Biochemist: The target is the bacterial small ribosomal subunit protein bS18.

Target sequence: MRRKMMRRPRRIIRIKDCPYCKNLIEPDYKEVDNLKHYISERGKILPKSLSGICQKHQLRLTKSIKQARYLALLPFLVRPS

Starting binder: GLSEEEAFLLAYEFKGAARAYRARGGRFSPELMARMERSFERLLERYPELMREELSDEEYARRLAETQDPESIELYREVIRAAQ

Predicted structure:
């Protein structure tokens, strides 16, 4: 008798479900509410392993967040003491 | 021209004034926003390492001051004035 439950795959589907890819949108520095989903309470940009954003969109998101910080739309990182 | 320390204080004031203005519902003109976008693109072209670094408010203001770009300095003053 075969052990059928042992064939349950452990699928690692993290970056494939990137919200920007899935919804066919791009990071935009003017869309502050969207960008806020991807920064921590201290203002740090969340890593893609935590947010699920693919590498391509992570780069674009990072640029958009830094642009928004420059334009004073978003806070900068609060430096730990 | 501004001294390095004067430029740093201006950049720091720019950031604070703009943030406070936006917090009370203020909006910058499309023309001023476009100038800020171009200023950011020039900064990023000159300092591409900014894509890899997480900087505090002070560190970022210091980098802005180091550019000593007359167009950006005047832009900061215009943003501060618009935010009053």
């Amino acid at each position: 008798m075969r052990r059928k439950m042992m064939r349950r795959p452990r699928r690692i589907i993290r970056i494939k479900d990137c919200p920007y890819c899935k919804n066919l949108i791009e990071p935009d520095y003017k869309e502050v509410d969207n960008l806020k989903h991807y920064i921590s309470e201290r203002g740090k940009i969340l890593p893609k392993s935590l947010s699920g954003i693919c590498q391509k969109h992570q780069l674009r998101l990072t640029k958009s967040i830094k642009q928004a910080r420059y334009l004073a739309l978003l806070p900068f990182l609060v430096r730990p003491s | 021209g501004l001294s390095e320390e004067e430029a740093f204080l201006l950049a720091y004031e720019f950031k604070g004034a703009a943030r406070a203005y936006r917090a009370r519902g203020g909006r910058f003109s499309p023309e001023l926003m476009a100038r800020m976008e171009r200023s950011f693109e020039r900064l990023l072209e000159r300092y591409p390492e900014l894509m890899r670094e997480e900087l505090s408010d002070e560190e970022y203001a210091r980098r802005l001051a180091e550019t000593q770009d007359p167009e950006s300095i005047e832009l900061y003053r215009e943003v501060i004035r618009a935010a009053q």

Structural biologist: Every structure and binding outcome here is computed, and none is measured.

Biochemist: The binder's loop residue Glu54 forms a salt bridge with the target's Arg69, hydrogen-bonds to the Ile45 backbone, and rests against Ile45 and Leu77. Is predicted binding gained or reduced with Glu54Lys?

Structural biologist: Reduced. The lysine finds no lasting partner, and the binder's Tyr60 loses the target's Phe76. A positive charge probably sits poorly beside Arg69.

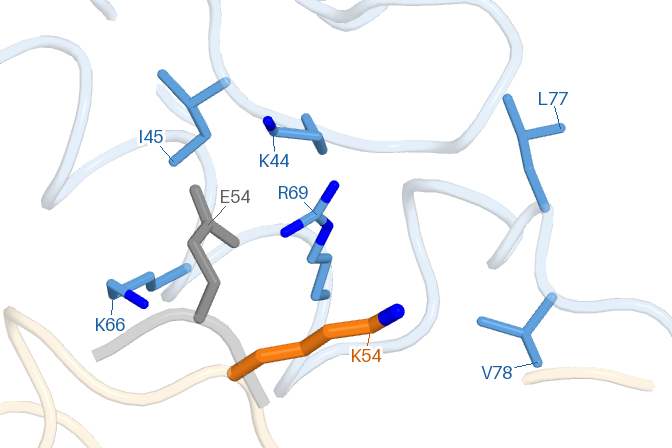
Glu54Lys near the target's Lys44, Ile45 and Arg69, with the old side chain gray, the new one orange and target residues blue. Dashes in these pictures mark polar contacts in a single prediction; a bond that most other predictions lack is treated as absent in the text.

Biochemist: Phe40, in the binder's second helix, lies against the target's Lys63, Lys66, Gln67 and Tyr70. Tell me plainly whether Phe40Asp helps or harms predicted binding.

Structural biologist: It harms it badly, leaving no reliable placement for the binder. Nearby lysines might seem to invite an acid, but this site apparently wants a ring against their hydrocarbon stems and Tyr70.

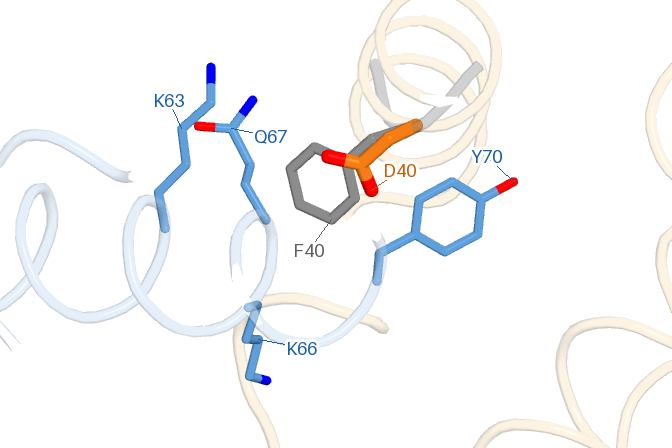
Phe40Asp with the target's Lys63, Lys66, Gln67 and Tyr70.

Biochemist: Met51, in the binder's third helix, touches the target's Thr62 and Lys63. I'm tempted to drop Met51Arg from the panel. Would I miss a better binder?

Structural biologist: No, drop it; predicted binding falls steeply and the docking becomes uncertain. Arginine likely brings an unwelcome positive charge up to Lys63, where methionine offers neutral packing.

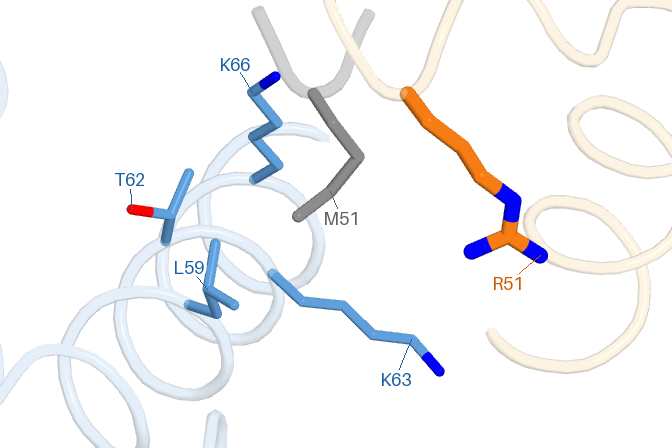
Met51Arg with the target's Leu59, Thr62, Lys63 and Lys66.

Biochemist: The binder's Met36 meets the target's Leu71, a helical turn from Phe40 and its contacts around Tyr70. Is Met36Val/Phe40Ser predicted to bind more tightly than the parent sequence?

Structural biologist: No, far less tightly, with no trustworthy arrangement of the complex. Both swaps shrink nonpolar side chains, probably hollowing out the interface, though I can't divide the blame.

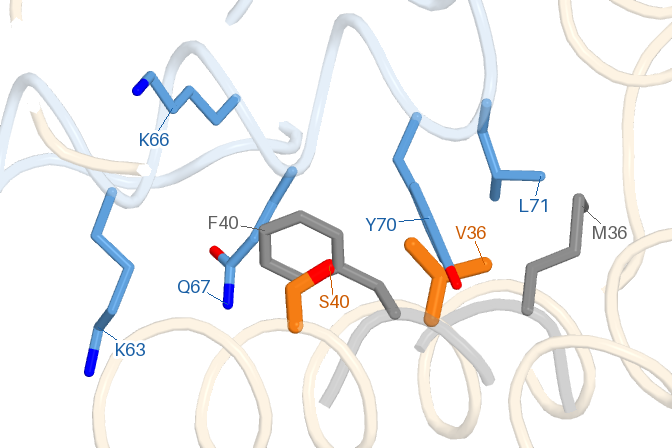
Met36Val/Phe40Ser with the target's Lys63, Lys66, Gln67, Tyr70 and Leu71.

Biochemist: Arg22, in the binder's first helix, hydrogen-bonds to the target's Leu71 backbone and leans on Leu73. Does Arg22Gly weaken or strengthen predicted binding?

Structural biologist: It strengthens it, so this design becomes the parent sequence. Glycine only grazes the target's Ala72, while the binder's Met33 picks up Leu73. Its Lys15 and Tyr60 both lose the target's Phe76, so the contacts don't readily explain the gain.

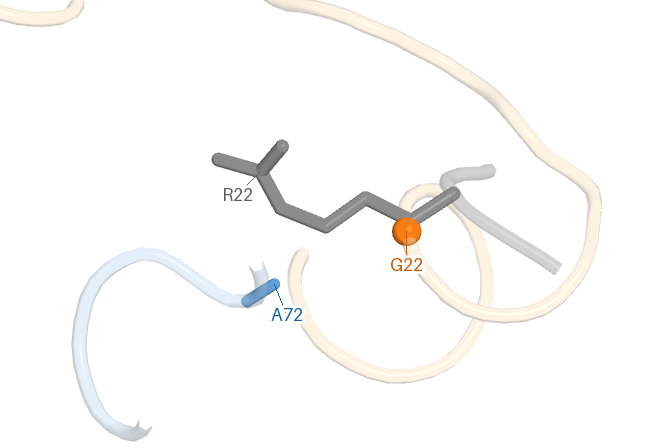
Arg22Gly near the target's Ala72, with the old binder overlaid on the new pose.

Biochemist: The binder's Met33, in helix two, now touches the target's Leu71 and Leu73, while Phe40 covers Lys66, Gln67 and Tyr70. Is predicted binding gained or reduced with Met33Ala/Phe40Trp?

Structural biologist: Greatly reduced, and the binder has no convincing position. Alanine may be too short to reach the leucines, tryptophan too bulky for its site, or both.

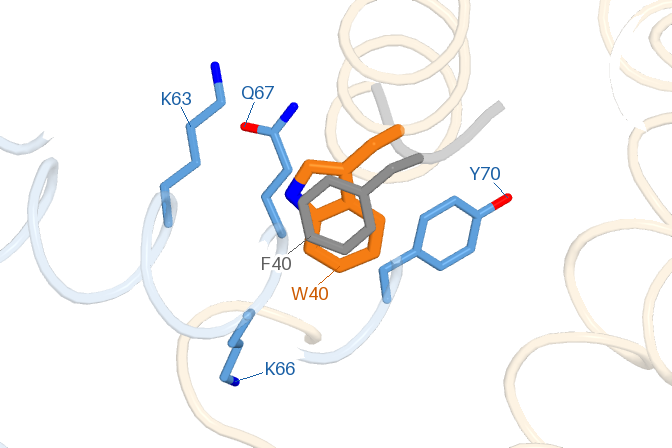
Phe40Trp with the target's Lys63, Lys66, Gln67 and Tyr70.

Biochemist: In this parent sequence, Lys15 of helix one rests on the target's Tyr70, and Met36 on Leu71. Does Lys15Gly/Met36Leu help or harm predicted binding?

Structural biologist: It harms it severely. Leucine keeps the Leu71 contact and the binder's Tyr60 regains the target's Phe76, but glycine holds nothing consistently. Lost packing or a loosened helix could be responsible, although the leucine isn't cleared.

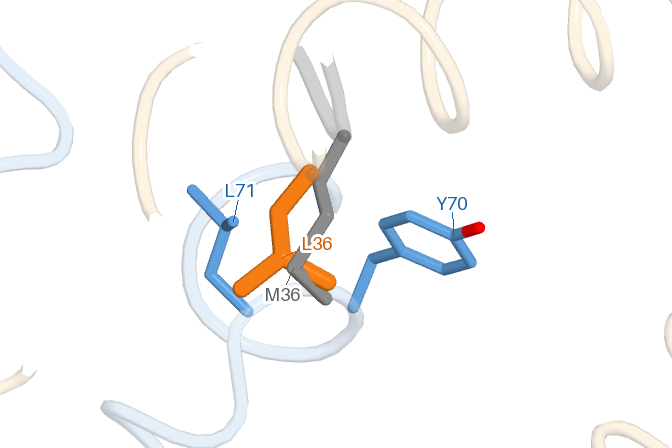
Met36Leu with the target's Tyr70 and Leu71.

Biochemist: Phe40Leu/Glu54Asp alters the binder's ring on the target's Lys66, Gln67 and Tyr70, and its salt bridge to Arg69. If I drop it, do I miss a better binder?

Structural biologist: No, predicted binding declines sharply, and no dependable complex emerges. Both swaps look conservative, but leucine lacks a flat aromatic face and aspartate has a shorter reach. Either might matter.

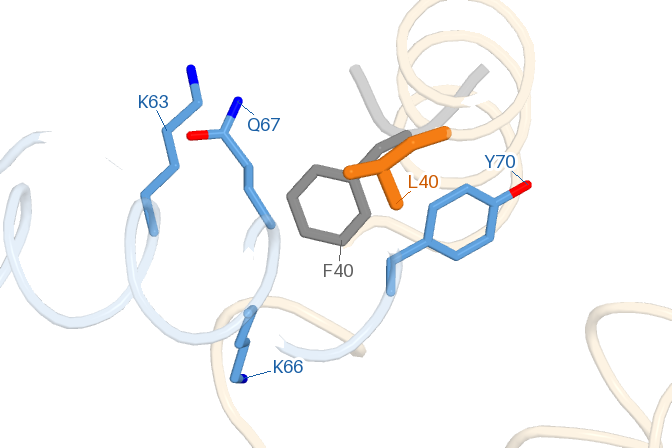
Phe40Leu with the target's Lys63, Lys66, Gln67 and Tyr70.

Biochemist: Take the binder's Lys15, on the target's Tyr70, and Met33, on Leu71 and Leu73. Is Lys15Tyr/Met33Gln expected to bind more tightly than the parent sequence?

Structural biologist: No, much less tightly. Tyrosine settles against the target's Phe76, while glutamine leaves the leucines and only brushes Tyr29 and Lys30. A polar amide may suit that greasy patch poorly, but neither swap appears alone.

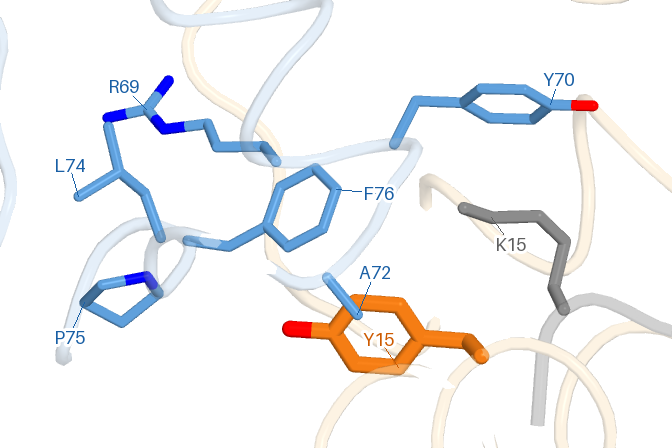
Lys15Tyr with target residues including Tyr70, Ala72 and Phe76.

Biochemist: The binder's Gly22 skims the target's Ala72, and Tyr60, in helix four, lies on Tyr70. Does Gly22Arg/Tyr60Phe weaken or strengthen predicted binding?

Structural biologist: It strengthens it, giving a new parent sequence. Arg22 recovers its hydrogen bond to the Leu71 backbone and touches Ala72 and Leu73, while Phe60 spans the target's Tyr70 and Phe76. The binder's Lys15 gains Phe76, Phe40 gains Lys63 and Glu54 gains Lys44, though Met33 loses Leu73.

With arginine restored, only Tyr60Phe separates this design from the start, so that swap looks beneficial. Removing the hydroxyl may let the ring sit more comfortably between two aromatic neighbours.

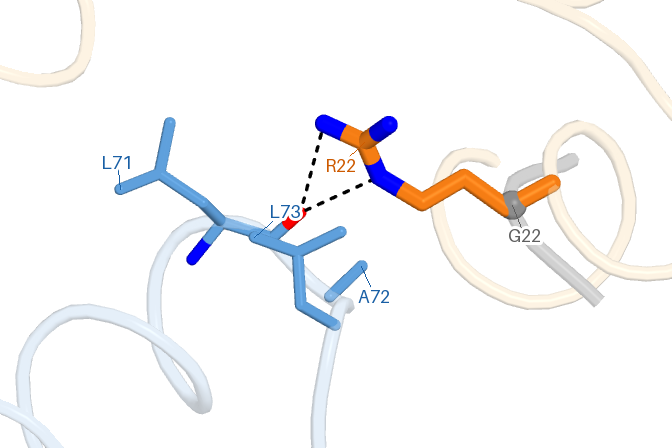
Gly22Arg with the target's Leu71, Ala72 and Leu73, the old binder overlaid on the new pose.

Biochemist: The binder's Lys15 now meets the target's Phe76, and its own Tyr76, in helix five, hardly reaches the target's Tyr70. Does Lys15Ile/Tyr76Gln help or harm predicted binding?

Structural biologist: It helps, and both swaps enter the parent sequence. Isoleucine keeps the Phe76 contact, glutamine has no regular partner, and the binder's Leu64 leaves Tyr70. An uncharged, nonpolar side chain plausibly suits Phe76 better, but the credit could belong to either swap.

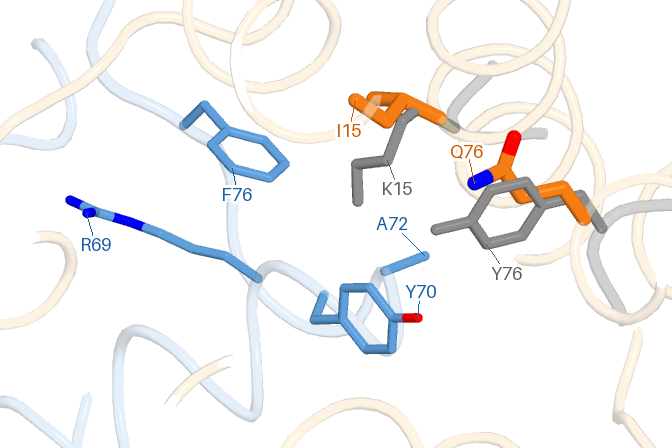
Lys15Ile/Tyr76Gln with the target's Arg69, Tyr70, Ala72 and Phe76.

Biochemist: The binder's Phe40 touches the target's Lys63, Lys66, Gln67 and Tyr70, and Leu50, in helix three, hydrogen-bonds through its backbone to Lys66. Would dropping Phe40Leu/Leu50Phe mean missing a better binder?

Structural biologist: No, predicted binding is far weaker and the binder's placement is doubtful. Every design replacing Phe40 fares badly, which points to that ring, although extra bulk at position 50 could also disturb the packing.

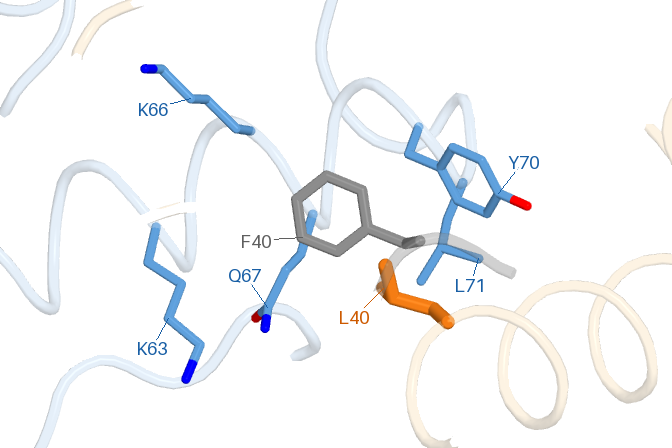
Phe40Leu with the target's Lys63, Lys66, Gln67, Tyr70 and Leu71.

Biochemist: Glu37, in the binder's second helix, touches and hydrogen-bonds to the target's Tyr29. Its loop residue Ser56 lightly brushes Phe76, Leu77 and Arg79. Is Glu37Arg/Ser56Thr predicted to bind more tightly than the parent sequence?

Structural biologist: No, about as tightly, so neither swap is kept. Arginine preserves both Tyr29 interactions and adds Gln67, while threonine rests on Arg79. Reach and hydrogen bonding may matter more than charge at position 37.

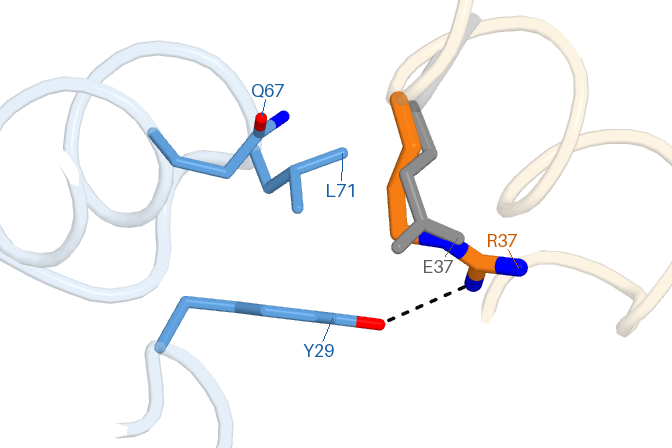
Glu37Arg with the target's Tyr29, Gln67 and Leu71.

Biochemist: Ser56 therefore still just skirts the target's Phe76, Leu77 and Arg79. Does Ser56Val weaken or strengthen predicted binding?

Structural biologist: Neither; it holds roughly steady, and serine stays. Valine sits against Leu77 and Arg79, the binder's Glu54 gains Leu77, and its Leu64 regains Tyr70. However, its Leu55 loses a backbone-to-backbone hydrogen bond with Leu77, which may offset the added packing.

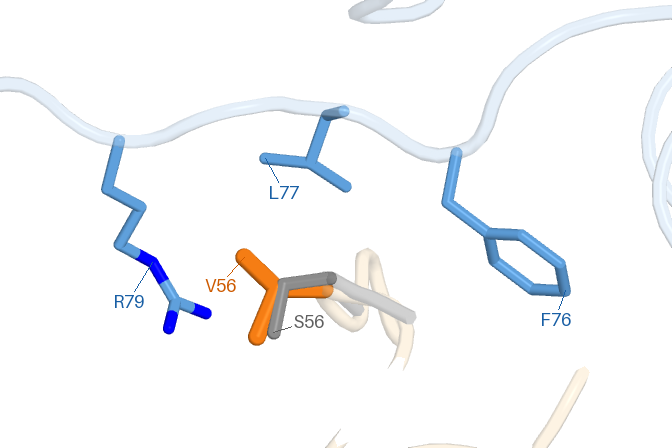
Ser56Val with the target's Phe76, Leu77 and Arg79.

Biochemist: The binder's Glu54 now touches the target's Lys44 and Ile45, bridges to Arg69, and hydrogen-bonds to the Ile45 backbone and, through its own backbone, to Arg79. Is predicted binding gained or reduced with Glu54Tyr?

Structural biologist: Heavily reduced. The binder shifts, and tyrosine only glances off the target's Phe76 and Leu77. The binder's Ile15 loses Phe76, Met33 loses Leu71, and Leu55 loses its bond to Leu77. Together with the lysine and aspartate designs, this suggests the site needs both glutamate's charge and its length.

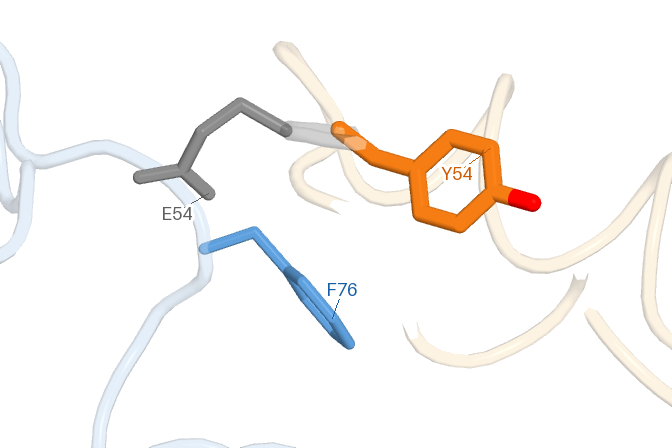
Glu54Tyr near the target's Phe76, with the old binder overlaid on the new pose.

Biochemist: Phe14, in the binder's first helix, lies against the target's Tyr70. Does Phe14Tyr help or harm predicted binding?

Structural biologist: Neither, really, so it isn't carried forward. Tyrosine hydrogen-bonds to the Tyr70 backbone, and the binder's Leu64 touches Tyr70 again. The new bond may merely repay the cost of taking a hydroxyl out of water.

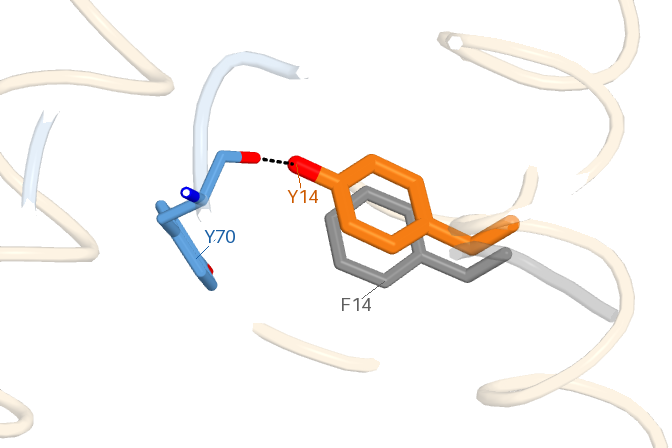
Phe14Tyr with the target's Tyr70.

Biochemist: Which design comes out best overall?

Structural biologist: The one carrying Lys15Ile/Tyr60Phe/Tyr76Gln. It is predicted to bind far better than the start, with a confidently modelled interface.

Final sequence: GLSEEEAFLLAYEFIGAARAYRARGGRFSPELMARMERSFERLLERYPELMREELSDEEFARRLAETQDPESIELQREVIRAAQ

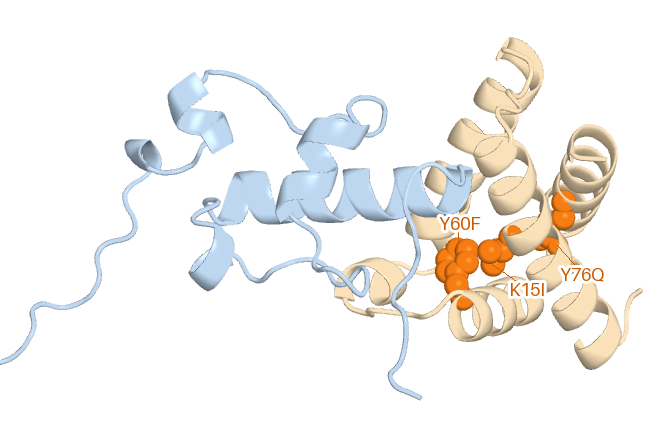
The final complex, with the target pale blue, the binder pale orange and side chains that differ from the start as orange spheres.

Biochemist: What does this target want from a binder?

Structural biologist: The predictions favor nonpolar packing along the target helix from Thr62 to Leu71 and onto Phe76. On the binder, that means phenylalanine at 40, methionine at 51, and phenylalanine at 60 touching the target's Tyr70 and Phe76. Methionines at 33 and 36 cover Leu71 and isoleucine at 15 meets Phe76, though the evidence there comes from paired swaps.

They also favor glutamate at binder position 54, holding the target's Arg69 and Ile45 backbone. The binder's Glu41 and Glu59 form further salt bridges to Lys63 and Arg79, but their worth is untested. Binder positions 14, 37 and 56 tolerate the swaps tried, and Arg22 appears dispensable in the starting design.

The predictions argue against replacing Phe40 or Glu54, putting arginine at 51, or assuming that an extra contact brings tighter binding.